The target is UPF0102 protein D6689_01370, from Myxococcia.

Target sequence: MVRDRRLDAGRAAERVAVRYLRRKGLRIVARNVRLPSGEIDIVARDGDTLVFVEVRCRASGRWGTALDAIGPAKQHQVARVAEAYLTRHPASACRFDVVGVTGDVVVHIEDAFRPDDRAFARTW

Starting binder sequence: RRRIRRRYVRRFARRTKRFLRSAEEIIEPFASSSNDDDREVLLDYLIFLIAQYVERARRFIRAIRRA

Computed backbone of the complex, before any changes:
């Protein structure tokens, strides 16, 4: 049964993103990491690098553009959750990726943004 | 001081490599897609990717000039 609810589309996009990242050789270590400050869709490892992934889905209305997904407020939210995650799971390096899913197309943008927060200010 | 510049260069080189890989992953499906809506989404992502990379390149240049 096909549904067109935004929750179903978002869950489907996340499953697509997980499969895509695995095929590229990343190891998924957590999904839907939730804290009072916000949520991170996927946490993965690319070798020794911890990768925080935001998943975007065109089917969720006007929220399908990468620009909408990664504004300053979203970057701040993701930075706070990532910082808390790193306290419990230390890593030598980290980065923030975006995976966009629209129709049959998957876009993976590595190092998509740099949070303004102090912990991640130097991500050149 | 020389070691600091090498760190900046290596970091930016890795970021450039990632940028090129991401750009290729957008351009390939764009070239083969027959769906106008998908092509528009791919162009939006490509524009975003390029804009982010340009900003990081500017920061790299400033850092090298200071070091």
């Amino acid at each position: 049964m096909v549904r067109d609810r935004r929750l179903d589309a978002g869950r489907a996009a996340e499953r697509v993103a997980v499969r895509y990242l695995r095929r590229k050789g990343l190891r998924i270590v957590a999904r839907n990491v939730r804290l009072p400050s916000g949520e991170i869709d996927i946490v993965a490892r690319d070798g020794d690098t911890l990768v925080f992934v935001e998943v975007r889905c065109r089917a969720s209305g006007r929220w399908g553009t990468a620009l909408d997904a990664i504004g300053p407020a979203k970057q701040h939210q993701v930075a706070r959750v990532a910082e808390a995650y790193l306290t419990r799971h230390p890593a030598s390096a980290c980065r923030f990726d975006v995976v966009g899913v629209t129709g049959d197309v998957v876009v993976h943008i590595e190092d998509a943004f740099r949070p303004d927060d102090r912990a991640f200010a130097r991500t050149w | 001081r020389r070691r600091i510049r090498r760190r900046y260069v290596r970091r930016f080189a890795r970021r450039t490599k990632r940028f090129l890989r991401s750009a290729e992953e957008i351009i390939e499906p764009f070239a083969s897609s027959s769906n106008d809506d998908d092509r528009e989404v791919l162009l939006d992502y490509l524009i975003f990717l390029i804009a982010q990379y340009v900003e990081r390149a500017r920061r790299f240049i400033r850092a090298i000039r200071r070091a």

Every structure and outcome here is a model's prediction, not an experimental measurement.

Q: In round 1, do the binder substitutions Arg15→Met, Phe48→Gln, Phe60→Met and Ala63→Met improve binding?

A: No, predicted binding is worse than for the starting design, which remains the parent. There, Arg15 on helix 1 forms a salt bridge with target Asp111 and touches Trp124, while Phe48 on helix 2 rests on target Leu67, Ile70 and Ile109. Positions 60 and 63 make no lasting contact. Polar glutamine may suit that greasy patch poorly, but the variant cannot be placed reliably and no single substitution can be blamed.

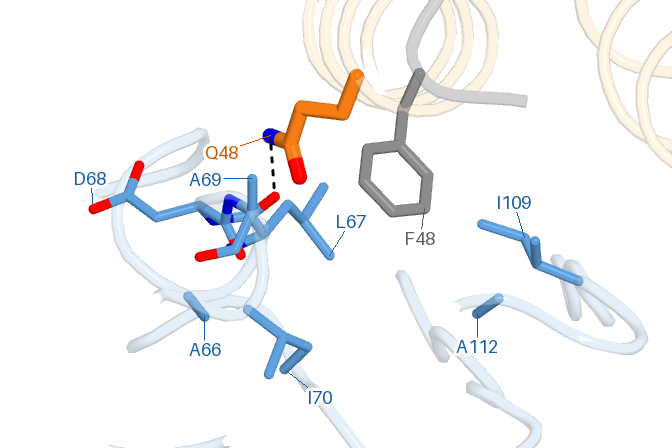
Phe48→Gln near target Leu67, Ile70 and Ile109, with the old side chain gray, the new one orange and the target's residues blue. Dashes in these pictures mark polar contacts in a single prediction; the text goes by what most predictions agree on, which may be fewer bonds.

Q: In round 2, which way does Phe48→Ala push binding?

A: Downward, by prediction. Alanine removes the ring that covers the target's hydrophobic patch, and no dependable binding geometry emerges. This parent appears to rely on that packing.

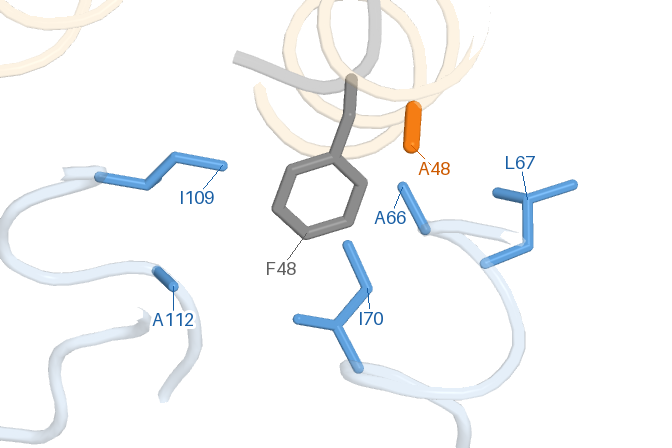
Phe48→Ala beside target Leu67, Ile70 and Ile109.

Q: In round 3, does Arg15→Tyr give better affinity than the parent has?

A: Yes, predicted affinity is better, and this becomes the parent. Tyrosine lies against target Asp111, giving up arginine's salt bridge and its hold on Trp124. The contacts do not explain the gain, though a less flexible, uncharged side chain may suit this arginine-rich helix.

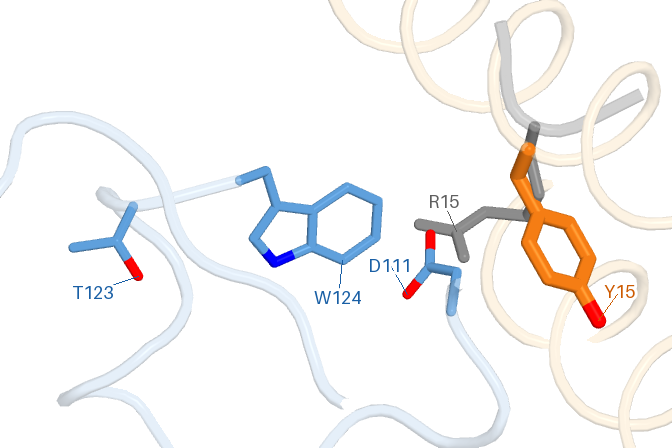
Arg15→Tyr with target Asp111 and Trp124.

Q: In round 4, is the variant with Tyr15→Thr, Glu25→Asp and Phe48→Leu worse at binding than the parent?

A: Yes, it is predicted to be worse. Thr15 leaves target Asp111 and hydrogen-bonds to Arg114. Asp25, on helix 1, keeps the salt bridge to target Lys24 but loses the hydrogen bond to Tyr20 and sits near the like-charged Glu110. Leu48 retains only Leu67 of the target patch. Any of these could contribute.

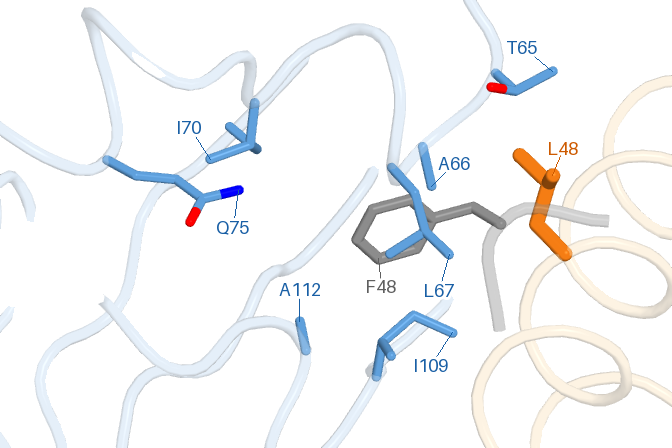
Phe48→Leu among target Leu67, Ile70 and Ile109.

Q: In round 5, do Ser22→Thr, Phe48→Ile and Arg59→Asn make the binder bind better?

A: No, predicted binding falls sharply, and the binder's placement becomes uncertain. In the parent, Ser22 hydrogen-bonds to the target backbone at His108 and Glu110, and Arg59 to that of Arg114. Threonine's extra methyl might crowd the serine's site and asparagine might be too short, but these effects cannot be separated from losing the Phe48 ring.

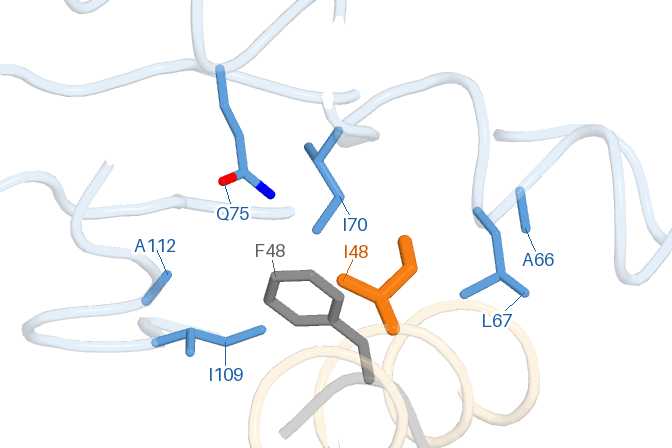
Phe48→Ile near target Leu67, Ile70 and Ile109.

Q: In round 6, which way do Arg18→Ala, Val41→Ile, Asp44→Arg and Phe48→Ala move binding?

A: Steeply downward in the prediction, with no trustworthy pose. Ala18 cannot reproduce arginine's salt bridge to target Asp111 or its packing on Glu110. On helix 2, the parent's Val41 touches target Arg58 and Thr102, Asp44 only grazes the surface, and Phe48 covers the hydrophobic patch. The lost salt bridge is a plausible but untested cause.

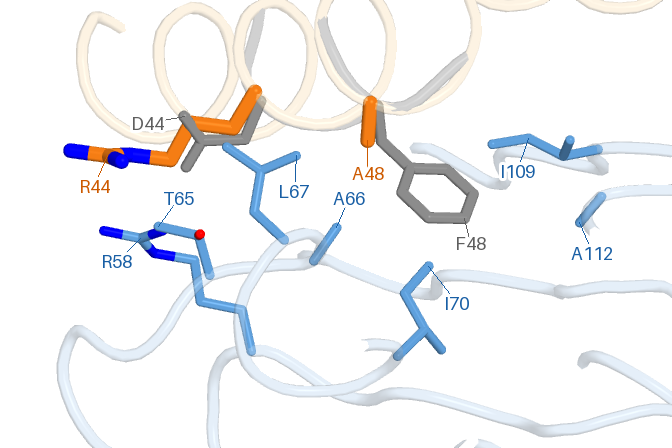
Phe48→Ala and Asp44→Arg, laid onto the earlier design's pose, near target Arg58, Leu67 and Ile70.

Q: In round 7, does Phe48→Ala alone give better affinity than the Tyr15-bearing parent has?

A: Yes, computed affinity improves, and the substitution is kept. The binder shifts, with Ala48 still touching target Leu67 and Arg18 now lying against target Arg95. The same substitution lost in round 2, when position 15 was arginine, so Tyr15 may permit a fit that does not need the ring. It also follows that round 6's decline involves its other substitutions.

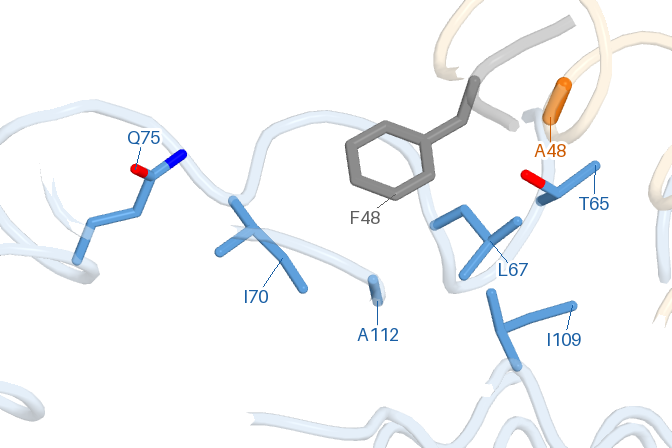
Phe48→Ala with target Thr65, Leu67 and Ile109.

Q: In round 8, does the Gln52→Asn variant bind worse than the parent?

A: Yes, far worse by prediction. Gln52, on helix 2, only brushes target Leu67, Ile109 and Ala112. The shorter asparagine hydrogen-bonds to the backbone of target Ile70, while Arg18 loses its packing on target Arg95 and Glu110, and Val41 leaves target Val105. The new bond may come at the cost of a better overall fit.

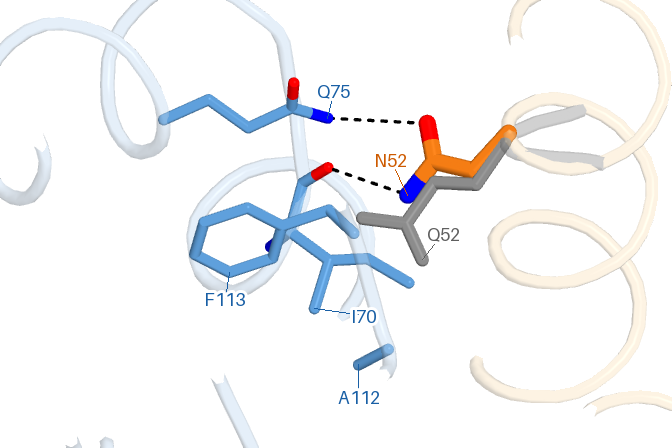
Gln52→Asn near target Ile70 and Ala112, with the old binder laid onto the new pose.

Q: In round 9, do Val41→Ile, Tyr45→Asn and Phe60→Tyr strengthen binding?

A: Yes, predicted binding goes up, and all three pass to the new parent. Ile41 keeps valine's contacts with target Thr102 and Val105. Asn45 still touches target Thr65 and Val107, but trades a hydrogen bond to Thr102 for one to the backbone of Ala66. Tyr60's hydroxyl lets a previously idle position hydrogen-bond to target Arg114. The credit belongs to the group.

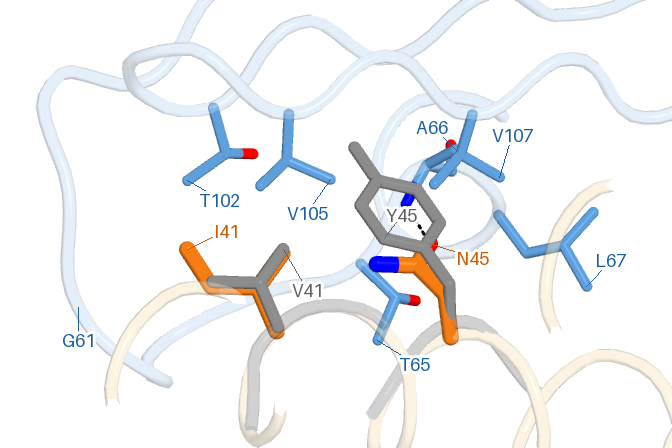
Tyr45→Asn and Val41→Ile against target Thr65, Ala66, Thr102 and Val105.

Q: In round 10, in which direction do Ile26→Leu, Ala48→Ile and Gln52→Glu push binding?

A: Far downward, as modelled, and the complex has no reliable arrangement. In the parent, Ile26 touches target Val107, Ala48 sits against Thr65, and Gln52 hydrogen-bonds to the backbone of Ala112. Extra bulk at 48 could crowd the contact, and glutamate cannot donate a hydrogen bond as glutamine can, but neither cause is isolated.

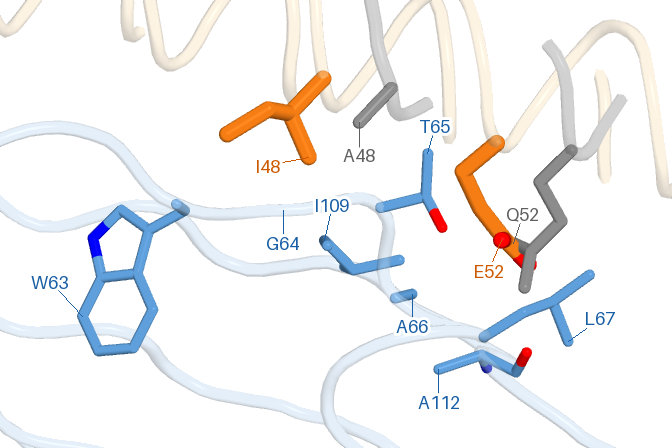
Gln52→Glu and Ala48→Ile near target Thr65, Leu67 and Ala112.

Q: In round 11, does Asn45→Asp give higher affinity than the parent has?

A: No, predicted affinity is poorer. Aspartate keeps asparagine's contacts and adds a salt bridge to target Arg58, yet the neighbouring binder Asp44 loses its own to target Arg62. Stripping water from a charged group here may cost more than the new pairing returns.

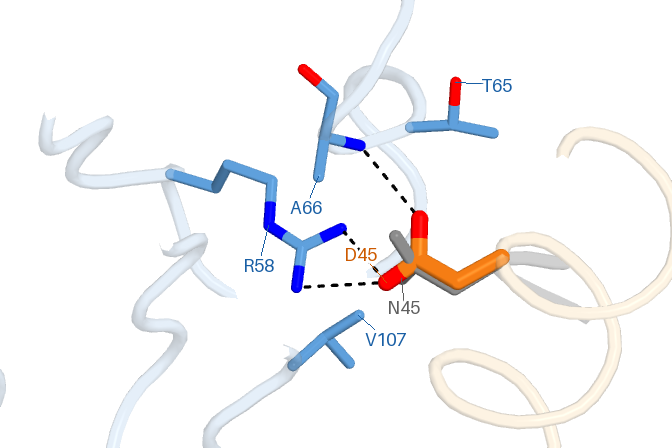
Asn45→Asp with target Arg58, Thr65, Ala66 and Val107.

Q: In round 12, is the Asn45→Ser variant a weaker binder than the parent?

A: Yes, it is predicted to be weaker. Serine still touches target Val107 but loses Thr65 and the backbone hydrogen bond to Ala66. It is neutral and polar like asparagine, but probably too short.

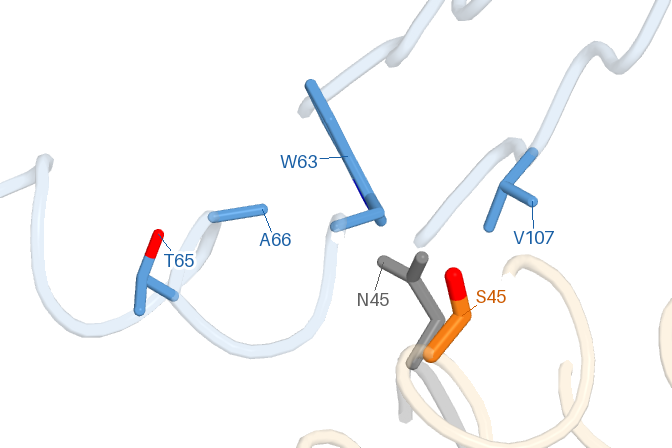
Asn45→Ser near target Thr65, Ala66 and Val107.

Q: In round 13, do Asp38→Asn and Asp44→Arg help the binder bind?

A: Yes, modelled binding rises, and both are carried forward. Asn38 keeps the contact with target Val105 without placing a charge against it. Arg44 gives up the salt bridge to target Arg62 and lies against Trp63, whose aromatic ring can suit arginine's flat, cationic tip. Either substitution, or both, could be responsible.

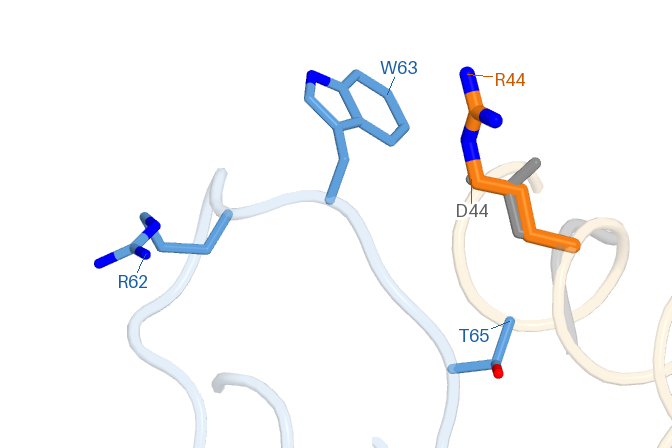
Asp44→Arg beside target Arg62 and Trp63.

Q: In round 14, which way does Ile41→Gln send binding?

A: The prediction is downward. Glutamine still touches target Thr102 and Val105 and adds a hydrogen bond to the backbone of Gly64, while binder Arg11 loses contact with target Trp124. This site seems to prefer a hydrophobic side chain to an extra polar bond.

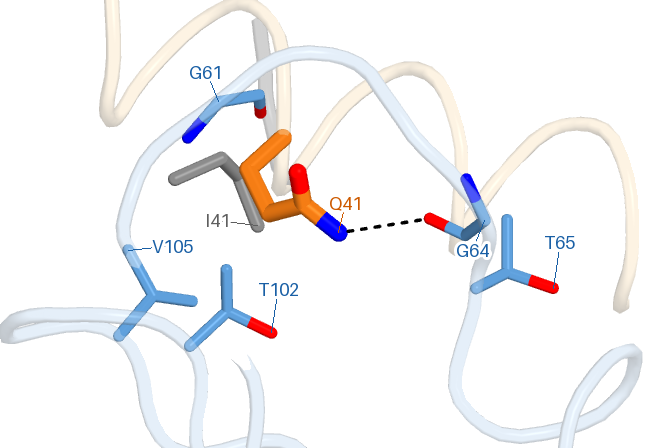
Ile41→Gln with target Gly64, Thr102 and Val105.

Q: In round 15, do Tyr15→Pro, Glu25→Ser, Asn45→Val and Tyr60→Ser give better affinity than the parent has?

A: No, computed affinity is much poorer, and the binder shifts. Pro15 loses target Asp111 and may distort helix 1. Ser25 swaps the salt bridge with target Lys24 for a backbone hydrogen bond to His108. Val45 cannot hydrogen-bond to target Ala66, and Ser60 no longer reaches Arg114. The damage cannot be apportioned among them.

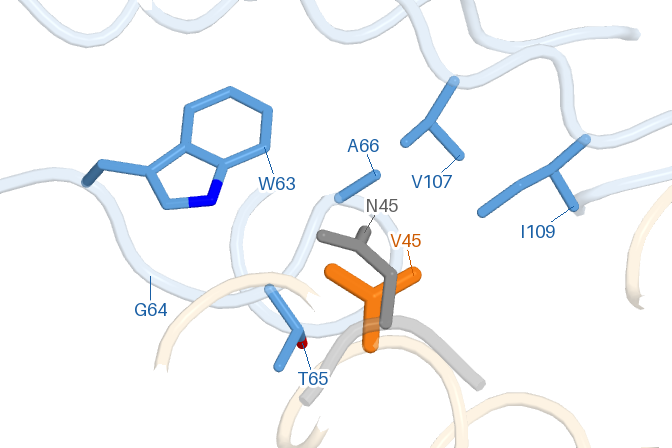
Asn45→Val near target Thr65, Ala66 and Val107.

Q: In round 16, is the variant with Arg11→Asp, Glu25→Asp, Pro29→Asn and Leu42→Tyr worse at binding than the parent?

A: No, it is predicted to be better, and all four are kept. Asp11 forms a salt bridge with target Arg114 while still touching Trp124. Asp25 keeps target Lys24, escapes the like-charged Glu110 and hydrogen-bonds to Tyr20, as does Asn29, where proline made no lasting contact. Tyr42 extends leucine's packing from target Val105 to Val107. No substitution is isolated, and Asp25 also appeared in round 4's losing variant.

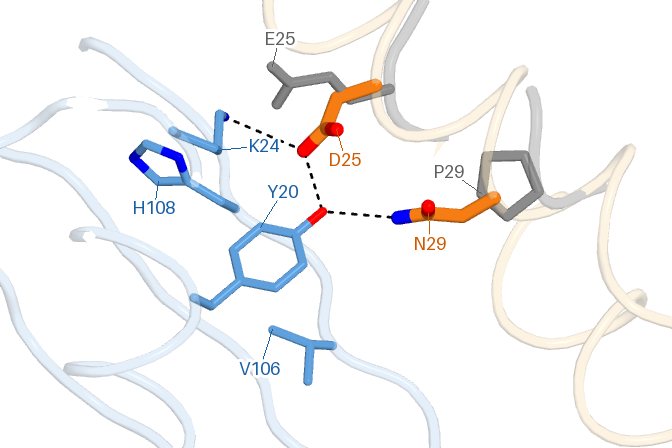
Glu25→Asp and Pro29→Asn with target Tyr20 and Lys24.

Q: Which design is best overall?

A: The round 16 variant, which has a confidently modelled interface and is predicted to bind far better than the starting design.

Final binder sequence: RRRIRRRYVRDFARYTKRFLRSAEDIIENFASSSNDDNREIYLRNLIALIAQYVERARRYIRAIRRA

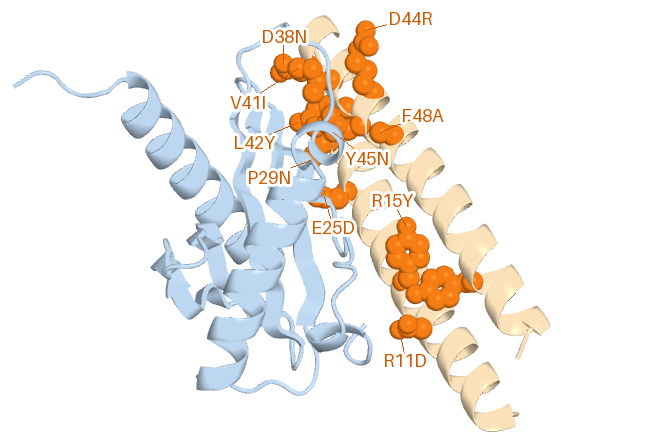
The final complex, with the target pale blue, the binder pale orange and side chains that differ from the start as orange spheres.

Q: What does this target want from a binder?

A: On helix 1, the predictions favor tyrosine at 15, against target Asp111. The best design also pairs Arg18 and Arg21 with target Asp111, Glu110 and Asp46, pairs acidic residues at 11 and 25 with target Arg114 and Lys24, and offers hydrogen bonds from Ser22 and Asn29. These were not tested individually.

The target's Val105 and Val107 are covered by hydrophobic side chains at binder positions 26, 41 and 42. Along helix 2, the predictions favor asparagine at 45 and glutamine at 52, both bonding to target backbone, and a small residue at 48 once Tyr15 is present. Arg44 on target Trp63 and Tyr60 on Arg114 arrived within improving groups.

The predictions disfavor shortening Gln52, putting aspartate or serine at 45, and replacing Ile41 with polar glutamine. An added hydrogen bond or salt bridge often accompanies weaker predicted binding here, so each is best judged by what happens to the rest of the interface.